# Side-chain swaps in a minibinder for a Spirochaetota PNPLA domain

The surface covered by this binder was a patch of helices and loops on a PNPLA domain-containing protein from Spirochaetota. It offered hydrophobic side chains, exposed backbone at glycines, and several acidic groups. Every structure and binding effect described here was computed, and none was measured.

Target sequence: MFSKKKIGLTLSGGAARGFAHIGVLKVLQENSIPIHYVTGTSVGSIVGALICGGYGWEEILKIARDLKWSELVRPTLSGMGLVKSDRLENFINDLLGSVEFRDLEIPLRVVAVDLNRAEELIFDSGSVARAVRASSSVPGIFEPVLEKKRVLVDGGVINNLPCSLARKMGAQKVIAVDLNANPSNDQPPENLLDITYRSFAIMLNNSSMEGRSNADIVIQPELHDYNYHDLSKADDMVRKGEEAAQAQIKRLKRLR

Starting binder, 94 residues: SRAARAFLLAKRRLRASGIFSPSRLVDLMRTLHREFFRELDAQLEAARRGEGSVSSSRNERELRAIVERFFRERGLSGRSDIDRVVRIIMDAVQ

Here is the predicted structure of the unmutated complex.
């Protein structure tokens, strides 16, 4: 009677730690775990968009291995952030062909925050690349995305693990990938960028709590040793994601 | 949009063809978006407004040139593979 479940995959933000999502995806795909809905915040929305656009884990891994910040951002003197992320928008458009949400193979929703209204904004239509850019605009680092009367920043400010959103889409079971299980770090911060990312990571951990309680399976890769801005450790973080998903394999297989 | 759906369909079929490694497929799709699918989208939008037509033969010639250059720049060879790639993409475009 209840043998066929609709499964949501919820992907949290976590900056460079987002490479771990690829390792989780590898385990899901190799074990034929169907995914019917995807929700994502920040880097979770980047990986989520690629999944929903039909990319497999191997293709996403190849993209990740060569990724440099210069492909995603450029410096700015606007006073609204350290970098402008128009390159991220172009990067996603190049990979997905300027896709809109309705064109995706798997339904996607992306979380950002409307700074002026102090409220969550859910993207479910229009340009996917635009939504992903807005969702990834870390306050203090990235310029906000301006959209008419909206000033949009990273969704992690309010909802870093949007599991309830996946349920609203129709998911009966939710797999959450939570990159922020242990934000503590005994090493002193090295610079302003490190301080900013670590401060934001603590905020992300707090805004992930609702998602943790609303997921059926929470996958938490062991990412303590990896900072938030170093893109050079992709393979290591992918392996951590794979290990975390594999540790849940019996529960994942029961969702089939 | 039709162009975005054709892009995704072309990618799916090119993956199934086995012609390219995952890395080469990603590179090709980025090239195709910048050099072919953006222009196709503009043509389709203009045609929707009654301001022009979509020429399949012109698009196929331009596509073939792009694919031939992609193969050449990467040391890939095989006229039959180039022909297959062009056909897969043009069929996805209709």

The binder's first helix lay against target Gly53 to Tyr55 and Leu95 to Asp103. Its second ran past target Glu58, Glu59, Lys62 and Ile63 toward Asp94 and Ser98. Each variant was made from, and compared with, the best design so far, called the working design.

## The two contact helices

The first variant, p.Leu8Tyr/p.Ser23Lys, produced a large predicted loss. Binder Leu8 had only grazed target Gly53, Leu96, Val99, Asp103 and Glu105. Tyr8 hydrogen-bonded to Glu105, while Lys23 added a salt bridge to target Asp66. However, binder Arg5 stopped resting against Asp103, and binder Lys11 lost its hydrogen bond to the Gly54 backbone. The bulky ring may have displaced the first helix, but neither swap was tested alone.

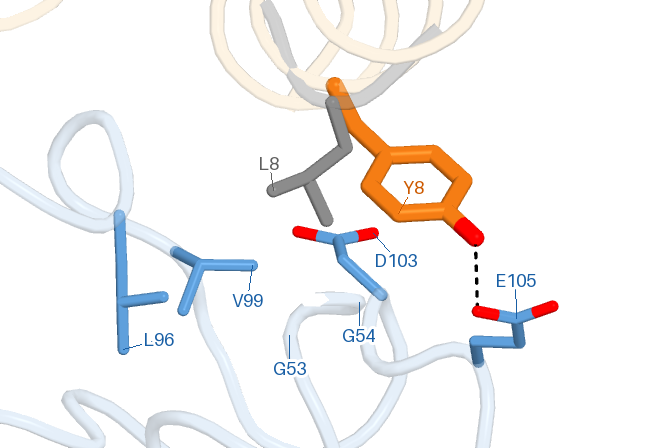
The p.Leu8Tyr swap near target Gly53, Leu96, Val99 and Glu105, with the old side chain gray, the new one orange and target residues blue. Only one of the repeated predictions is pictured each time, with dashes for its possible hydrogen bonds; the text goes by what most predictions agree on, which may be fewer bonds.

With p.Arg24Glu, predicted binding was stronger. Neither side chain made steady contact with the target, and binder Arg15 even lost a hydrogen bond to the target's Gly54 backbone, so the contacts did not explain the gain. One possibility is that glutamate eased repulsion within an arginine-rich helix. This became the working design.

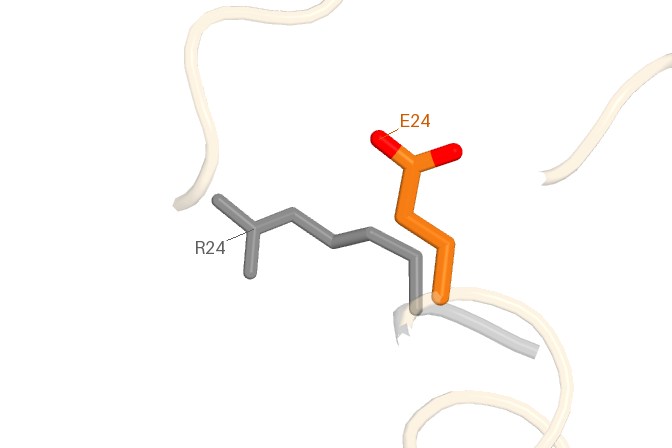
The p.Arg24Glu swap, with no target residue close enough to draw.

The modelled interface deteriorated with p.Met29Pro. Methionine had brushed target Tyr55 and Asp94, and proline brushed only Asp94. Binder Leu25 gained contact with target Glu59, but the first helix lost its Ser1 hydrogen bond to target Asp103, its Leu8 contact with Leu96 and its Lys11 bond to Gly54. Proline lacks the amide hydrogen used in helical bonding, and here it may have disturbed how the two helices sat together.

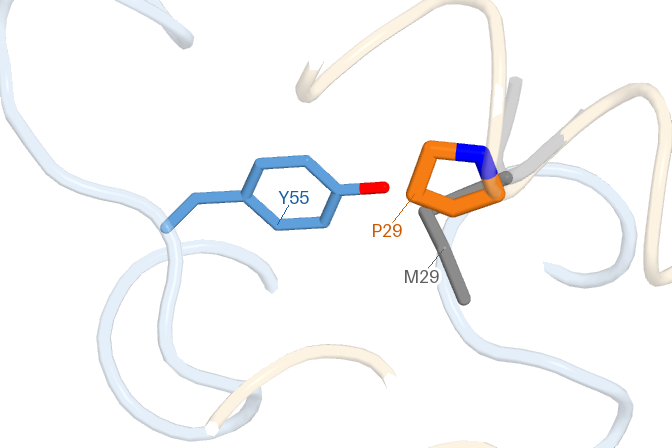
The p.Met29Pro swap beside target Tyr55.

Next, p.Arg34Glu was computed to be unfavorable. Binder Arg34 had lain against target Asp94 and formed a salt bridge with it. Glutamate put two negative charges close together, a likely cause of the loss, even though binder Arg15 regained its bond to target Gly54.

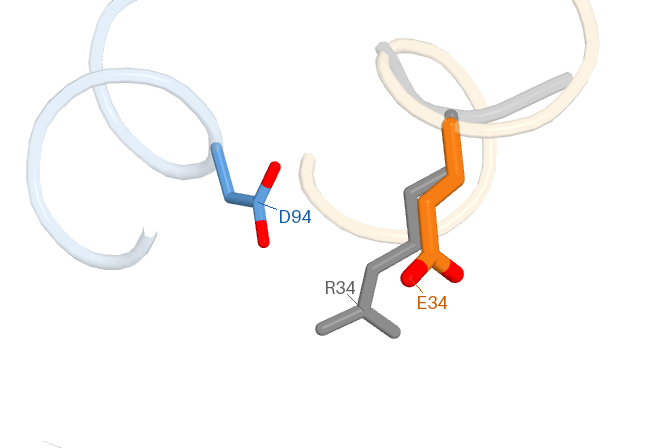
The p.Arg34Glu swap beside target Asp94.

## Around target Val99 and Glu105

For p.Arg12Ala, predicted binding was essentially unchanged. Alanine gave up arginine's salt bridge to target Glu105, and a bridge between binder Asp27 and target Lys62 also disappeared. Exposed ion pairs compete with water, which may be why these seemed dispensable. The working design kept Arg12.

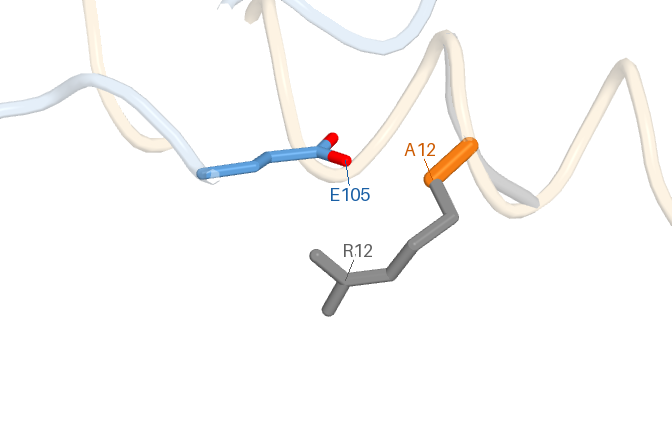
The p.Arg12Ala swap beside target Glu105.

The p.Leu8Ile variant was also computed to be neutral. Leucine had been nestled against target Leu96 and Val99, whereas isoleucine met Gly53, Val99 and Glu105. An aliphatic side chain of the same size apparently served equally well, and leucine stayed.

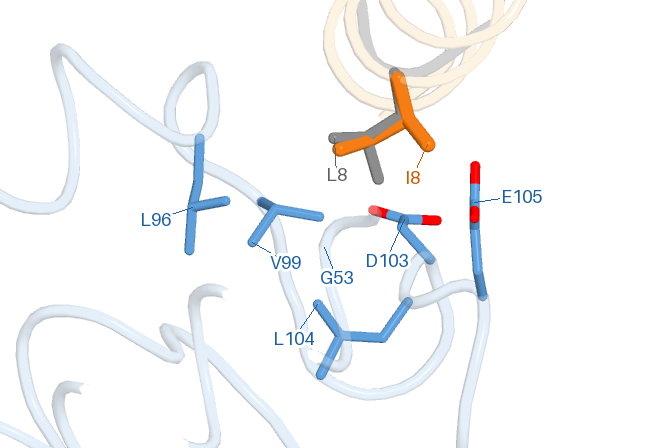
The p.Leu8Ile swap among target Gly53, Leu96, Val99 and Glu105.

With p.Leu8Phe/p.Arg38Ala, the modelled interface deteriorated sharply. Phe8 kept leucine's partners and added target Gly53, while Ala38 lost arginine's faint contact with target Asp94. Binder Arg15 regained its bond to Gly54 but no longer lay against Glu59, and binder Arg5 again lost its close fit to Asp103. The echo of the tyrosine variant suggested crowding at position 8, although removing a positive charge near Asp94 could also have contributed.

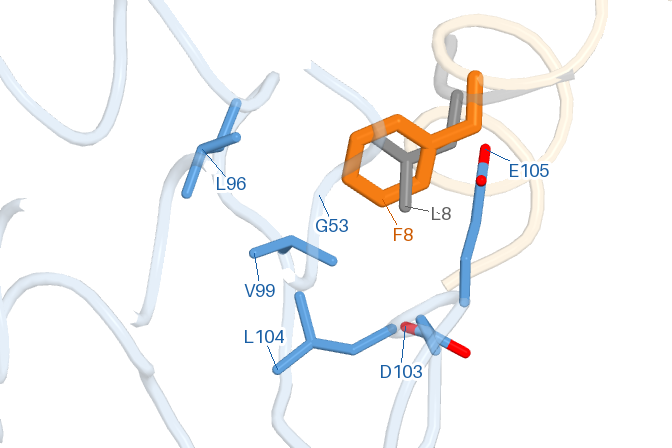
The p.Leu8Phe swap among target Gly53, Leu96, Val99 and Asp103.

## Target Asp94, Ser98 and the binder's outlying positions

The p.Arg34Gln swap brought neither a predicted gain nor a loss, and was not kept. Glutamine stayed against target Asp94, with a hydrogen bond replacing the salt bridge. Taken with the glutamate result, this suggested that Asp94 was satisfied by a hydrogen-bond donor, charged or not.

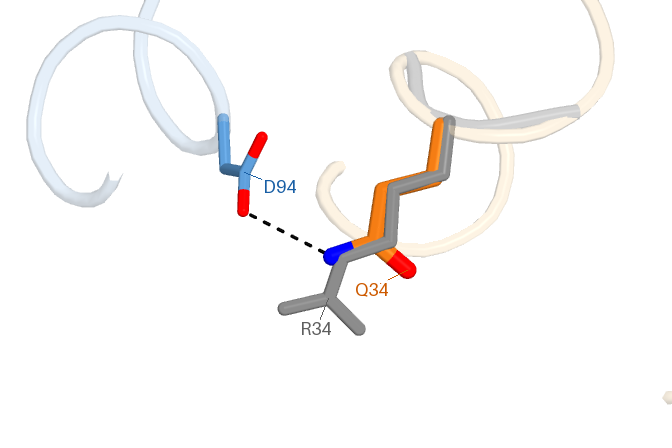
The p.Arg34Gln swap beside target Asp94.

A predicted gain came with p.Leu14Ile/p.Asp41Arg. Binder position 14 had no steady target contact before or after, while Arg41 just reached target Ser98, which aspartate had not. Binder Leu25 settled against target Glu59, and Leu8 lost contact with Leu96. A long, positive side chain might suit this acidic surface, but the credit could not be divided between the swaps. Both joined the working design.

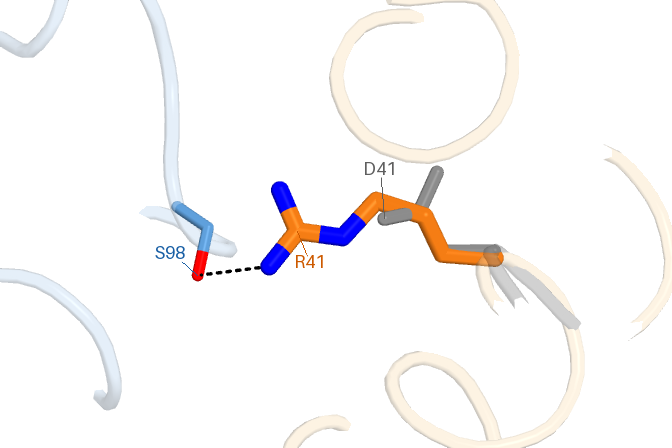
The p.Asp41Arg swap near target Ser98.

In the binder's third helix, p.Glu62Arg left predicted binding about where it was. Neither residue had a steady target partner, which probably explained the tolerance of a charge reversal. It was not carried forward.

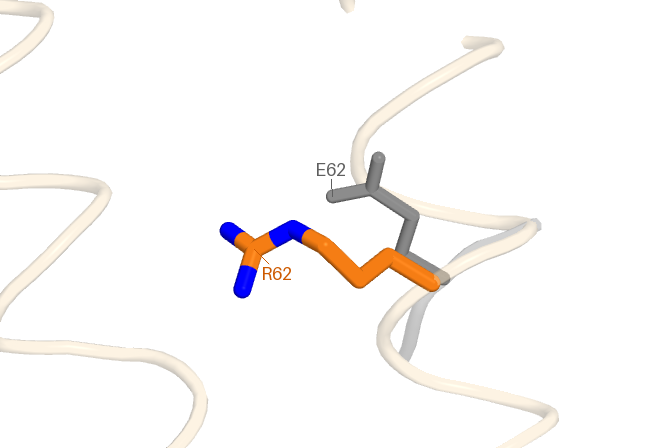
The p.Glu62Arg swap, with no target residue within drawing range.

Likewise, p.Ser21Thr made no appreciable difference to the modelled interface. This binder loop position had no lasting contact with the target as either small hydroxyl residue, and serine remained.

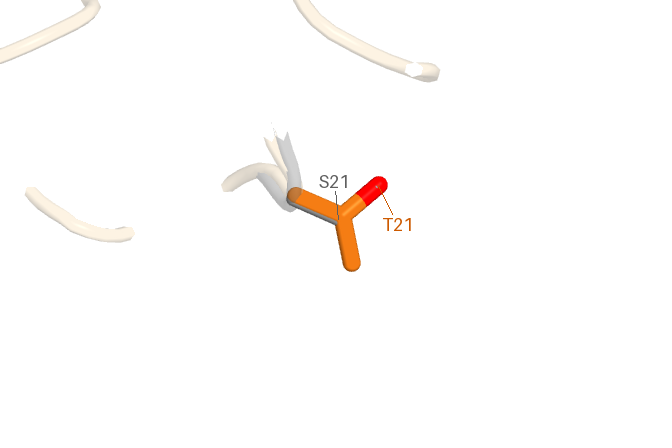
The p.Ser21Thr swap, with no target residue near enough to show.

## Across the glycine loops to target Leu95

The pair p.Lys11Arg/p.His33Tyr was computed to be roughly neutral. Binder Lys11 had hydrogen-bonded to the backbones of target Gly53 and Gly54 while lying against Tyr55. Arginine kept the Gly54 and Tyr55 contacts but exchanged the Gly53 bond for a salt bridge to Glu59. Tyr33 preserved histidine's contacts with target Asn93, Asp94 and Gly97 and its hydrogen bond to Ser98. Each replacement seemed to do much the same job, and neither was adopted.

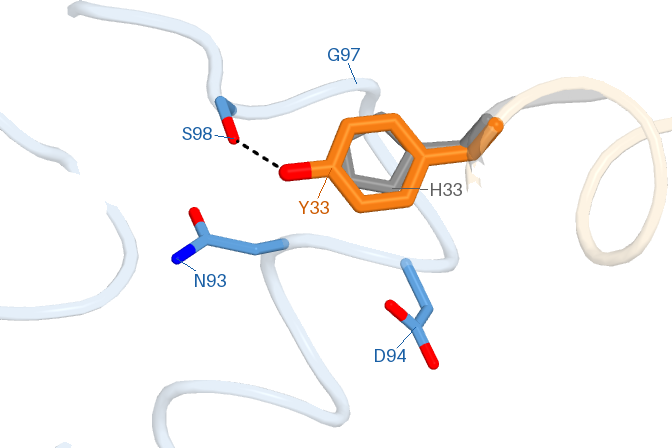
The p.His33Tyr swap against target Asn93, Asp94, Gly97 and Ser98.

Predicted binding was much weaker for p.Leu8Arg/p.Arg15His. Arg8 abandoned leucine's contact with target Val99 for Glu105 and a hydrogen bond to the Asp103 backbone. The shorter His15 lost arginine's salt bridge to target Glu59. Binder Lys11 picked up a bridge to Glu59 but lost its bond to Gly53, and Arg5 once more lost its close fit to Asp103. Either swap could have been responsible, although all three larger residues tried at position 8 had now coincided with that Arg5 change.

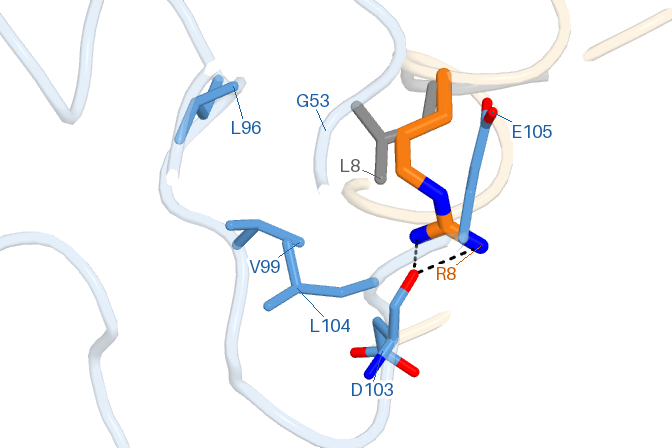
The p.Leu8Arg swap near target Val99, Asp103 and Glu105.

The p.Lys11Asn/p.Arg34Leu variant gave a predicted loss. Asn11 retained the contacts with target Gly53 and Tyr55 but not the Gly54 bond. Leu34 could form no polar bond to target Asp94 and only skimmed it. Binder Ala4 and Leu8 gained some contacts, while His33 lost target Asn93. The two missing polar interactions plausibly outweighed those gains, though their separate costs were unknown.

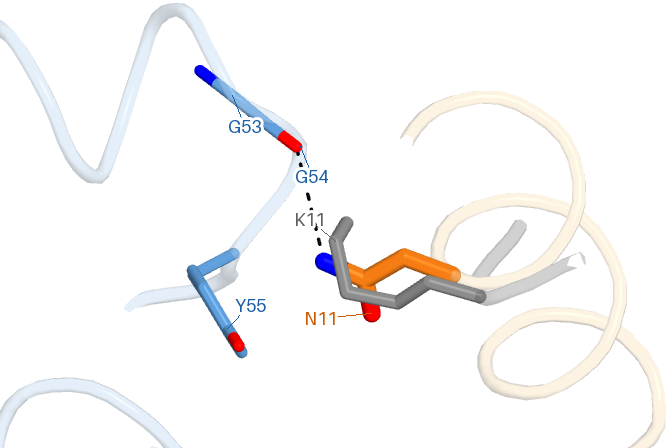
The p.Lys11Asn swap beside target Gly53, Gly54 and Tyr55.

With p.Arg30Pro, the modelled interface improved, and the swap was kept. Binder Arg30 had leaned on target Phe91 and Leu95, and its starting salt bridge to Glu71 was already absent from the working design. Proline sat against Asp94 and Leu95. Its compact, nonpolar ring may have fitted there better than a long, charged chain. Since proline had been computed to be unfavorable one position earlier, the benefit seemed specific to this spot.

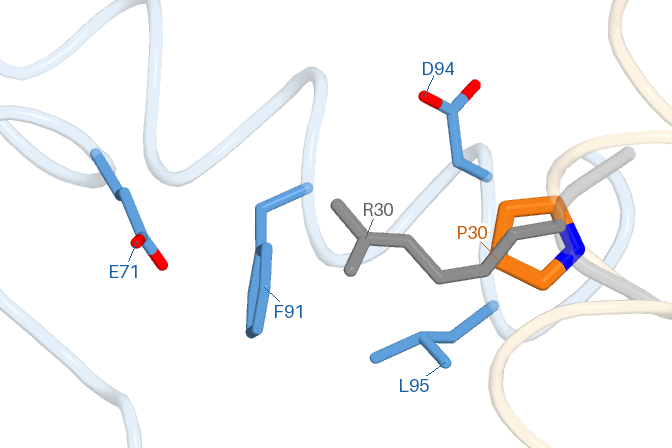
The p.Arg30Pro swap near target Glu71, Phe91, Asp94 and Leu95.

## What this surface wanted from a binder

The best design combined p.Leu14Ile/p.Arg24Glu/p.Arg30Pro/p.Asp41Arg. Its predicted binding was far stronger than the starting binder's, and its interface was modelled with confidence.

Final binder: SRAARAFLLAKRRIRASGIFSPSELVDLMPTLHREFFRELRAQLEAARRGEGSVSSSRNERELRAIVERFFRERGLSGRSDIDRVVRIIMDAVQ

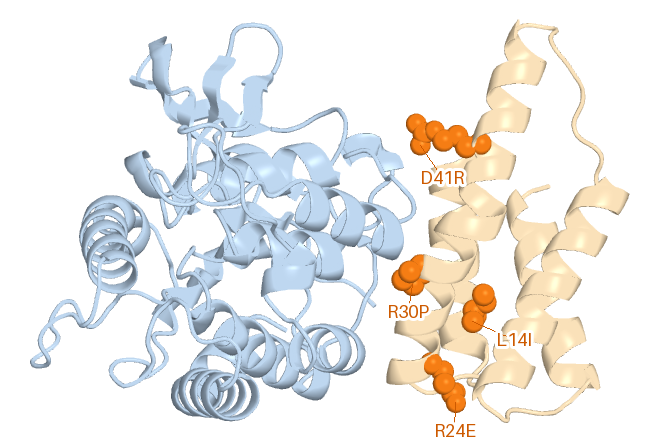
The whole final complex, with the target pale blue, the binder pale orange and side chains that differ from the start as orange spheres.

On the binder's first helix, the predictions favored leucine or isoleucine at position 8 against target Val99. They also favored keeping a long, basic donor at 11 for the Gly53–Gly54 backbone and Arg15 for Glu59, though both were changed only in paired swaps. Binder Arg5 on target Asp103, Phe7 on Leu95 to Gly97 and Val26 on Glu59 and Ile63 also formed part of the interface but were never varied.

On the second helix, the predictions favored proline at 30 against target Leu95, histidine or possibly tyrosine at 33, and arginine or glutamine at 34 for Asp94. Glu24 helped without a steady target contact, and Arg41, which hydrogen-bonded to the target's Ser98 backbone in the final model, was supported only together with Ile14.

The predictions argued against an acid facing target Asp94, proline at binder position 29 and, less certainly, aromatic or long charged side chains at position 8. New polar contacts were no guarantee of a predicted gain, especially when existing ones along the first helix were lost.